Designing a nanobody against glycine cleavage system H protein 1

The target is glycine cleavage system H protein 1 from Pseudomonas aeruginosa.

Target sequence: MSKLRFTTDHEWLRQDDDGLLTVGITAYAQDALGDVVFVQLPELGEHAAGSEVAVLESVKAASNILMPLDGEVVAINDALPDAPELVNQDPLGEAWFFRFRPADAGAWEKLLDQAAYDRLLNANADA

Starting nanobody, numbered sequentially along the chain: DVQLQASGGGSVQAGGSLRLSCVASQNIIKDYPVGWYRQVPGSQRERVALIQGTYIKYAGSVEGRFTISRDNAKNSIYLQMNNLKPEDSAVYYCRAIDDGDYWGQGTQVTVSS

Predicted starting complex, target first:
Amino acid sequence: MSKLRFTTDHEWLRQDDDGLLTVGITAYAQDALGDVVFVQLPELGEHAAGSEVAVLESVKAASNILMPLDGEVVAINDALPDAPELVNQDPLGEAWFFRFRPADAGAWEKLLDQAAYDRLLNANADA
Amino acid sequence: DVQLQASGGGSVQAGGSLRLSCVASQNIIKDYPVGWYRQVPGSQRERVALIQGTYIKYAGSVEGRFTISRDNAKNSIYLQMNNLKPEDSAVYYCRAIDDGDYWGQGTQVTVSS
């Protein structure tokens, strides 16, 4: 069964065929950002976990997308720079940011599952 | 391959209520984002309500009047629509986002003044 996993930086990852992972931002993160006006996508190739690979700007703030795991970016969503509002309209579907091949297939197990991400969101709301 | 079957549309007078249902052919509702969208001819499809995990978001125009829910045991998502207005008239589509992107075929809601 295909599953979603998450980072503490409010990214979702979807495990695709061929060992690729698709990356976007959660509905919570999109709502918190507000109207997105600029998206810069990563360069193809190798990126280290934690490196800044994309930029989002909204009317409220700028935010960086961090590489969730060590790996190789193999595809980017070319529609986003031309239509940043897709991030607001469909953050979980059409507004995926990039796809990458993780360097270590086992790194998937280190990501937050939905229950852990829900707990993260509840902890943030209580603080 | 997931199939979504939407139902529950119909005609009501303004102020009335309807409950839409959407049944998935596979046991995926609990793990994936699900939502309801609507479309008026000539306009883009708009998000009405979305569930991602425990996070629920409504369009501002329906907040307080519509409630999205899911029943994981029945592989179903629902949209309770109260205090309906003529501007709520549209074809309503359910959606599930798993390893693919799946849409129901739509159910017509018509609200008369």

All structures and binding outcomes here are predicted by computation rather than measured.

1. What does G53A + D99E do to the starting design? Result: It is predicted to weaken binding greatly, so the start remains the working design. Binder Gly53 in CDR2 only grazes target Gln114 and Asp118, and binder Asp99 in CDR3 grazes target Arg14. Both mutations add bulk, and the variant cannot be placed reliably on the target. Crowding at position 53 is possible, but such faint contacts do not explain the loss.

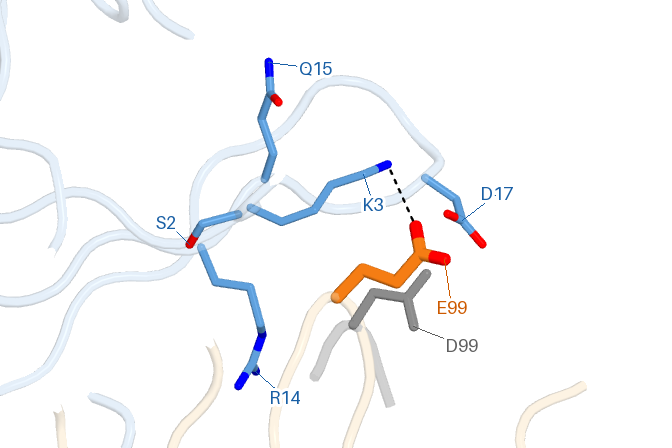
D99E near target Lys3, Arg14 and Asp17, with the old side chain gray, the new one orange and target residues blue. The close-ups each come from a single predicted structure, whose polar contacts are dashed; only those that persist from model to model count as bonds in the text.

2. How does D31Y + Y55V fare? Result: Predicted binding is sharply reduced, and the pair is dropped. Binder Asp31 brushes target Met1 and Leu4, while binder Tyr55 rests against target Ala27 and Tyr28 and hydrogen-bonds to the target's own Asp31. The variant has no dependable pose. Valine lacks both the ring and the hydroxyl of tyrosine, a plausible cause, though either mutation could be responsible.

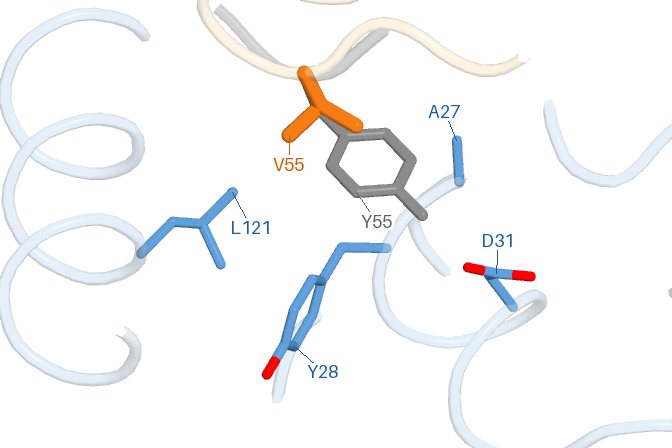
Y55V overlaid on the earlier pose, with target Ala27, Tyr28 and Asp31.

3. What happens with D31Y + I97V? Result: This pair is expected to hurt badly and is not kept. Binder Ile97 lies against target Leu92, and valine would shorten that nonpolar contact, but no trustworthy complex emerges. D31Y, at a position with only faint contacts, is shared with round 2, so the loss cannot be pinned on I97V.

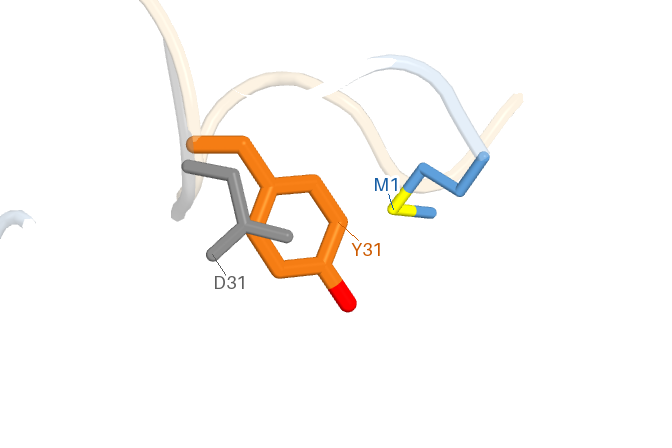
D31Y overlaid on the earlier pose, beside target Met1.

4. Does Y32V + L50Y help or hurt? Result: It underperforms in silico by a wide margin, and the working design stands. Beforehand, binder Tyr32 hydrogen-bonds to the backbone of target Lys3 and binder Leu50 meets target Leu92. Afterward, the binder's placement is uncertain. A larger, more polar tyrosine may fit poorly where two leucines meet, and valine cannot supply the side-chain hydrogen bond.

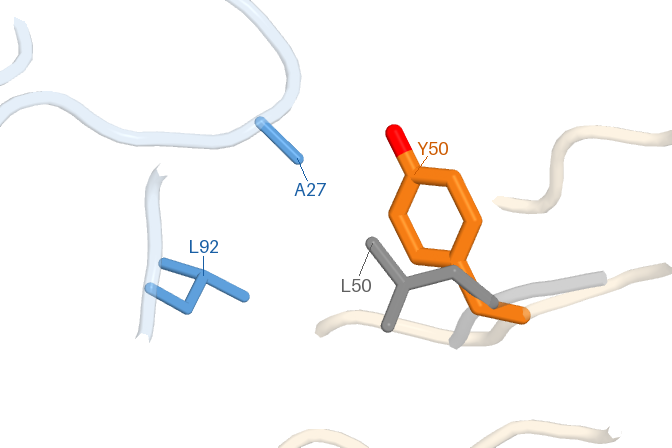
L50Y with target Ala27 and Leu92.

5. What is the effect of P33L + R95A? Result: The pair is predicted to be very harmful and is discarded. Binder Pro33 nestles against target Leu4 and Leu92, and binder Arg95 forms a salt bridge with target Asp90. The variant yields no convincing pose. Alanine removes the positive charge, while replacing a rigid proline may reshape CDR1, and either could account for the result.

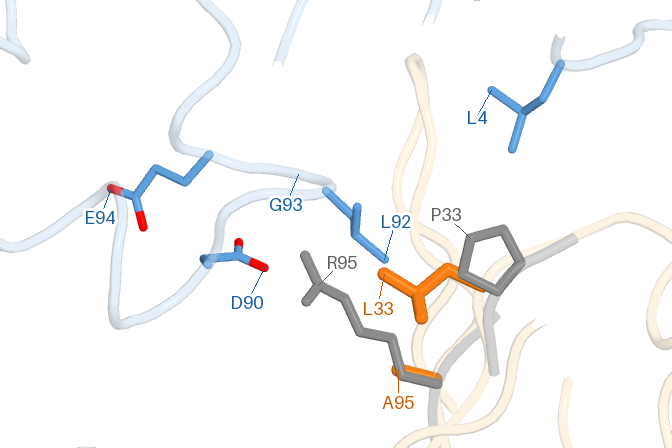
P33L + R95A overlaid on the earlier pose, with target Leu4, Asp90 and Leu92.

6. How does T54N + K57Y compare with the working design? Result: It is predicted to strengthen binding and becomes the working design. Binder Asn54, like the threonine before it, sits against target Asp118 and hydrogen-bonds to it through its own backbone. Binder Tyr57 gives up lysine's salt bridge with target Asp31 but still lies against that residue. Elsewhere, binder framework residue Arg47 gains a hydrogen bond to target Gln30. The salt bridge thus appears dispensable, although neither mutation can be credited alone.

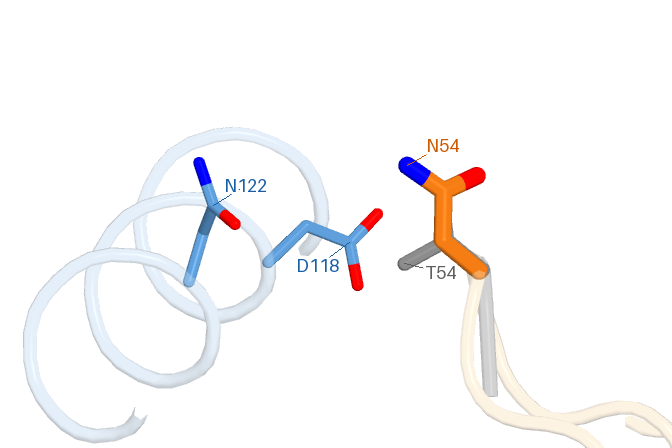
T54N with target Asp118 and Asn122.

7. What follows from G53D + Y55R? Result: Predicted binding is greatly reduced, and the round 6 design stays. There, binder Tyr55 leans on target Ala27, Tyr28 and Asp31, hydrogen-bonding to the last, and binder Gly53 skims target Gln114 and Asp118. The variant cannot be positioned with confidence. Aspartate at 53 may repel target Asp118, and a flexible arginine may be a poor substitute for a flat ring.

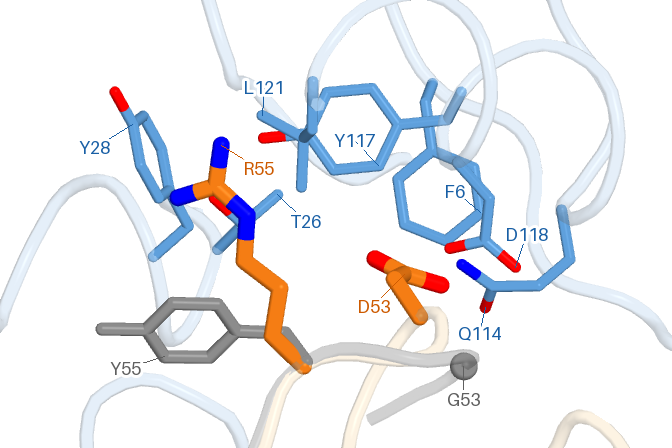
G53D + Y55R overlaid on the earlier pose, with target Tyr28, Gln114 and Asp118.

8. What does I28D + Y32W do in CDR1? Result: It outperforms the working design in silico, and both mutations are carried forward. Neither binder position holds a steady target contact before or after, since Tyr32 has already lost its starting hydrogen bond. The gain in contacts is in CDR3, where binder Asp98 now meets target Ser2 and Lys3 and hydrogen-bonds to the Lys3 backbone. An indirect effect on loop position is possible, but contacts at the mutated sites offer no explanation.

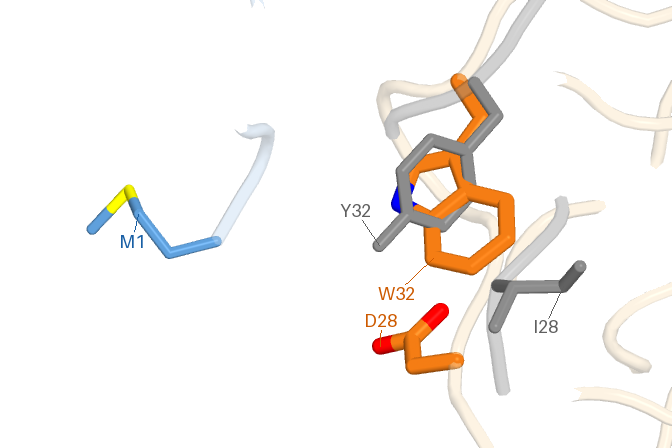
I28D + Y32W with target Met1.

9. How does the design respond to D31T + L50W? Result: The mutations are expected to hurt severely, leaving the round 8 design in place. Binder Asp31 has no stable contact to lose, whereas binder Leu50 presses against target Leu92. No reliable complex is found for the variant. Together with round 4, this suggests that position 50 lacks room for an aromatic ring.

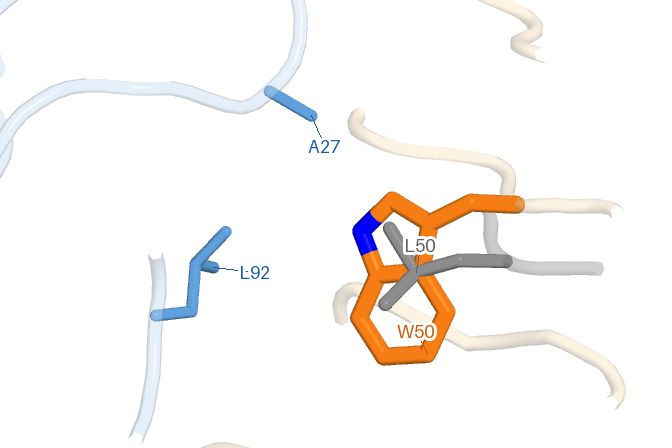
L50W with target Ala27 and Leu92.

10. What comes of P33L + Y55H? Result: It is predicted to weaken binding markedly and is set aside. The mutations alter binder Pro33, against target Leu4 and Leu92, and binder Tyr55, against target Ala27, Tyr28 and Asp31, and they leave the pose unresolved. Histidine is aromatic but may be too short to reproduce tyrosine's hydrogen bond. P33L, also present in round 5, could equally be the cause.

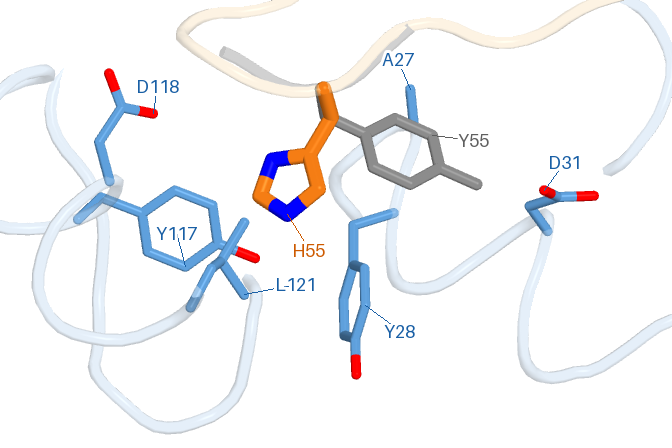
Y55H overlaid on the earlier pose, with target Ala27, Tyr28 and Asp31.

11. Is N54H + D98L a gain or a loss? Result: Predicted binding is reduced, so neither mutation is kept. Binder His54 retains the contact and backbone hydrogen bond with target Asp118. Binder Leu98 loses aspartate's hydrogen bonds to target Ser2 and the Lys3 backbone, instead touching target Leu4 and bonding through its backbone to target Arg14. Binder Asp99 gains a salt bridge with target Lys3. These new contacts may not repay the lost polar ones, though His54 could also carry a cost.

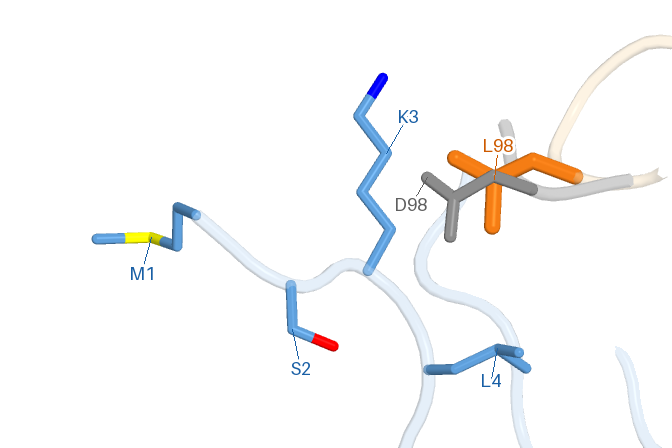
D98L with target Met1, Ser2, Lys3 and Leu4.

12. What does G53P + Y55D do in CDR2? Result: The variant underperforms heavily in silico and is rejected. Its placement is too uncertain to read new contacts. Proline restricts the backbone where binder Gly53 passes target Gln114 and Asp118. Aspartate at binder position 55 removes the ring and would put a negative charge near target Asp31, its former hydrogen-bond partner. Either change could be disruptive.

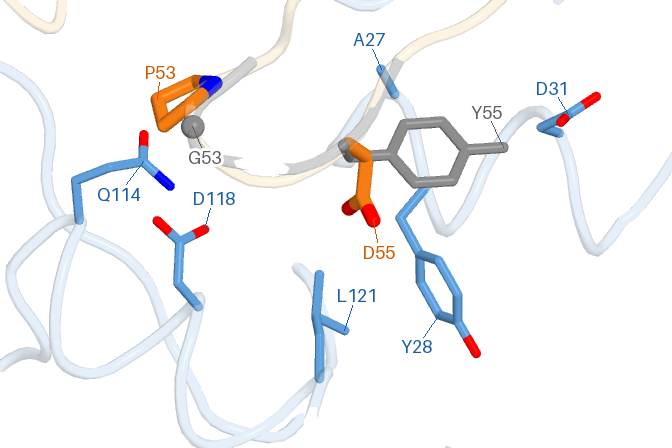
G53P + Y55D overlaid on the earlier pose, with target Tyr28, Asp31, Gln114 and Asp118.

13. How does Q52M + N54S perform? Result: It is predicted to be strongly harmful, and the working design is retained. Binder Gln52 fits against target Thr26, Ala27 and Leu92 and hydrogen-bonds to the Ala27 backbone. Met52 touches target Thr26, Leu92 and Tyr117 but loses Ala27 and that bond. Binder Ser54 keeps its contacts with target Asp118 and adds a hydrogen bond, while binder Arg47 loses one to the backbone of target Asn88. Removal of the glutamine amide is a likely cause, though it is not tested alone.

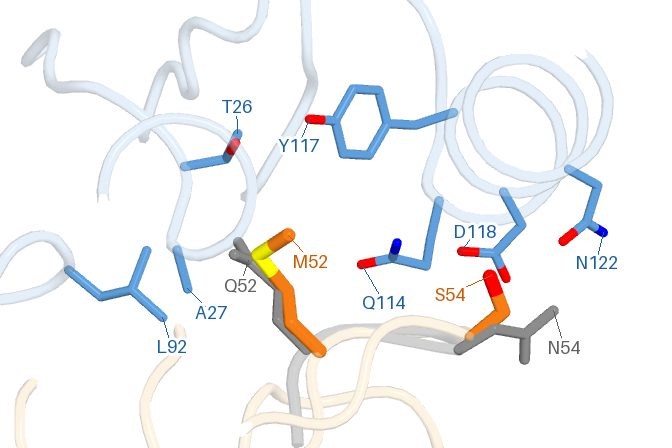
Q52M + N54S with target Thr26, Ala27, Leu92, Tyr117 and Asp118.

14. What happens with G53R + R95S? Result: This pair is expected to hurt greatly and is dropped. No credible pose remains. Serine cannot replace the salt bridge from binder Arg95 to target Asp90, echoing round 5. Arginine at binder position 53 might in principle attract target Asp118, but every replacement of this glycine so far accompanies a large loss, which hints that space or backbone shape matters more than charge.

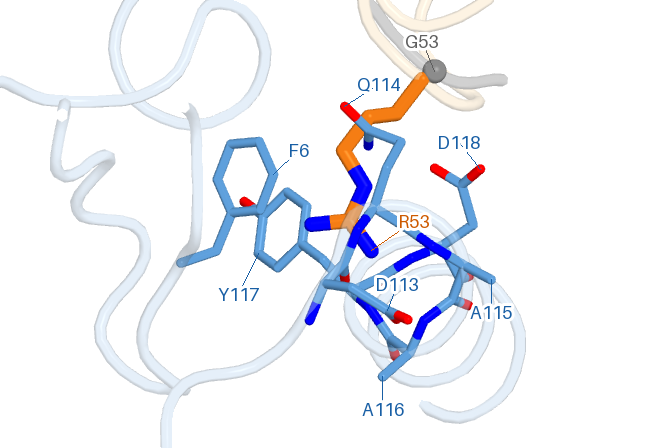
G53R overlaid on the earlier pose, with target Gln114, Tyr117 and Asp118.

15. What is the effect of W32Y + N54T, which restores two starting residues? Result: Predicted binding is improved, and this becomes the working design. Binder Tyr32 lightly brushes target Met1 and Ser2, whereas tryptophan has no lasting contact. Binder Thr54 holds target Asp118 just as asparagine does. Binder Asp98 shifts its packing from target Lys3 to Leu4. These small changes do not clearly explain the gain, but the outcome suggests that the two reverted mutations were not what drove the earlier improvements.

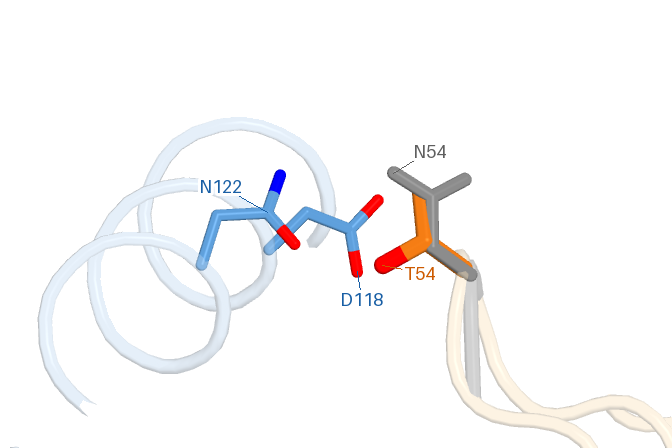
N54T with target Asp118 and Asn122.

16. How does Y55R + D98T fare? Result: It is predicted to weaken binding substantially, and the round 15 design stays. Binder Arg55 lies against target Tyr28 and Leu121, losing tyrosine's contacts with target Ala27 and Asp31 and forming no salt bridge. Binder Thr98 only skims target Lys3 and Arg14, without aspartate's hydrogen bonds. Binder Tyr57 gains contact with target Ala27 and Tyr28, including a hydrogen bond to the Tyr28 backbone, but this apparently cannot compensate.

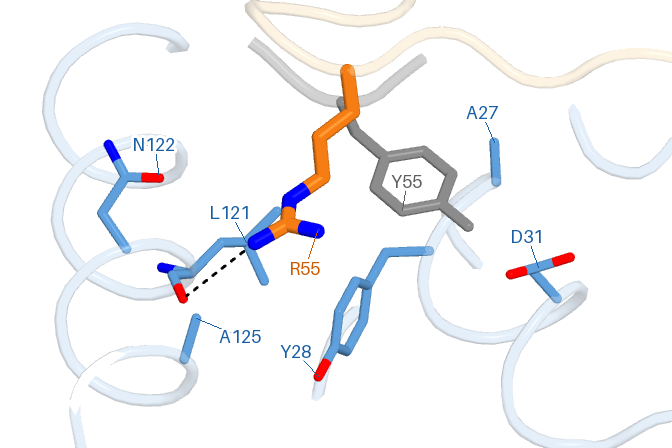
Y55R with target Ala27, Tyr28, Asp31 and Leu121.

The best design overall comes from round 15 and differs from the start only by I28D + K57Y. It far outperforms the start in silico, and its interface is predicted with confidence.

Final sequence: DVQLQASGGGSVQAGGSLRLSCVASQNDIKDYPVGWYRQVPGSQRERVALIQGTYIYYAGSVEGRFTISRDNAKNSIYLQMNNLKPEDSAVYYCRAIDDGDYWGQGTQVTVSS

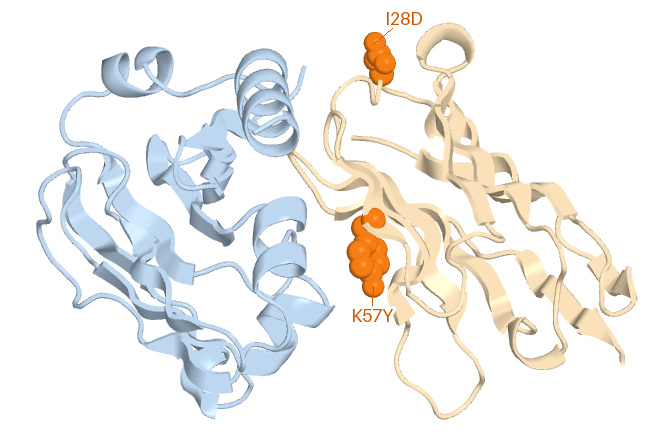
The whole final complex, with the target pale blue, the binder pale orange and the side chains changed by I28D + K57Y as orange spheres.

What does this target want from a binder? Because mutations come in pairs, preferences at single positions are inferences. The predictions favor a compact nonpolar cluster of binder Pro33, Leu50 and Ile97 around target Leu92, with a positive Arg95 facing target Asp90. In CDR2 they favor the Gln52 amide for the backbone of target Ala27, glycine at 53, and the ring and hydroxyl of Tyr55 against target Ala27, Tyr28 and Asp31. Binder position 54 bonds to target Asp118 through its backbone with every side chain tried, and the best design uses threonine.

Around this core, the predictions favor binder Asp98 for hydrogen bonds to target Ser2 and Lys3, and binder Arg47 adds a bond to target Gln30. They also favor binder Tyr57 against target Asp31, in combination with binder Asp28, which makes no steady contact. They disfavor aromatic bulk at binder position 50, replacing Pro33, Gly53 or Tyr55, and removing the polar groups at 52, 95 and 98.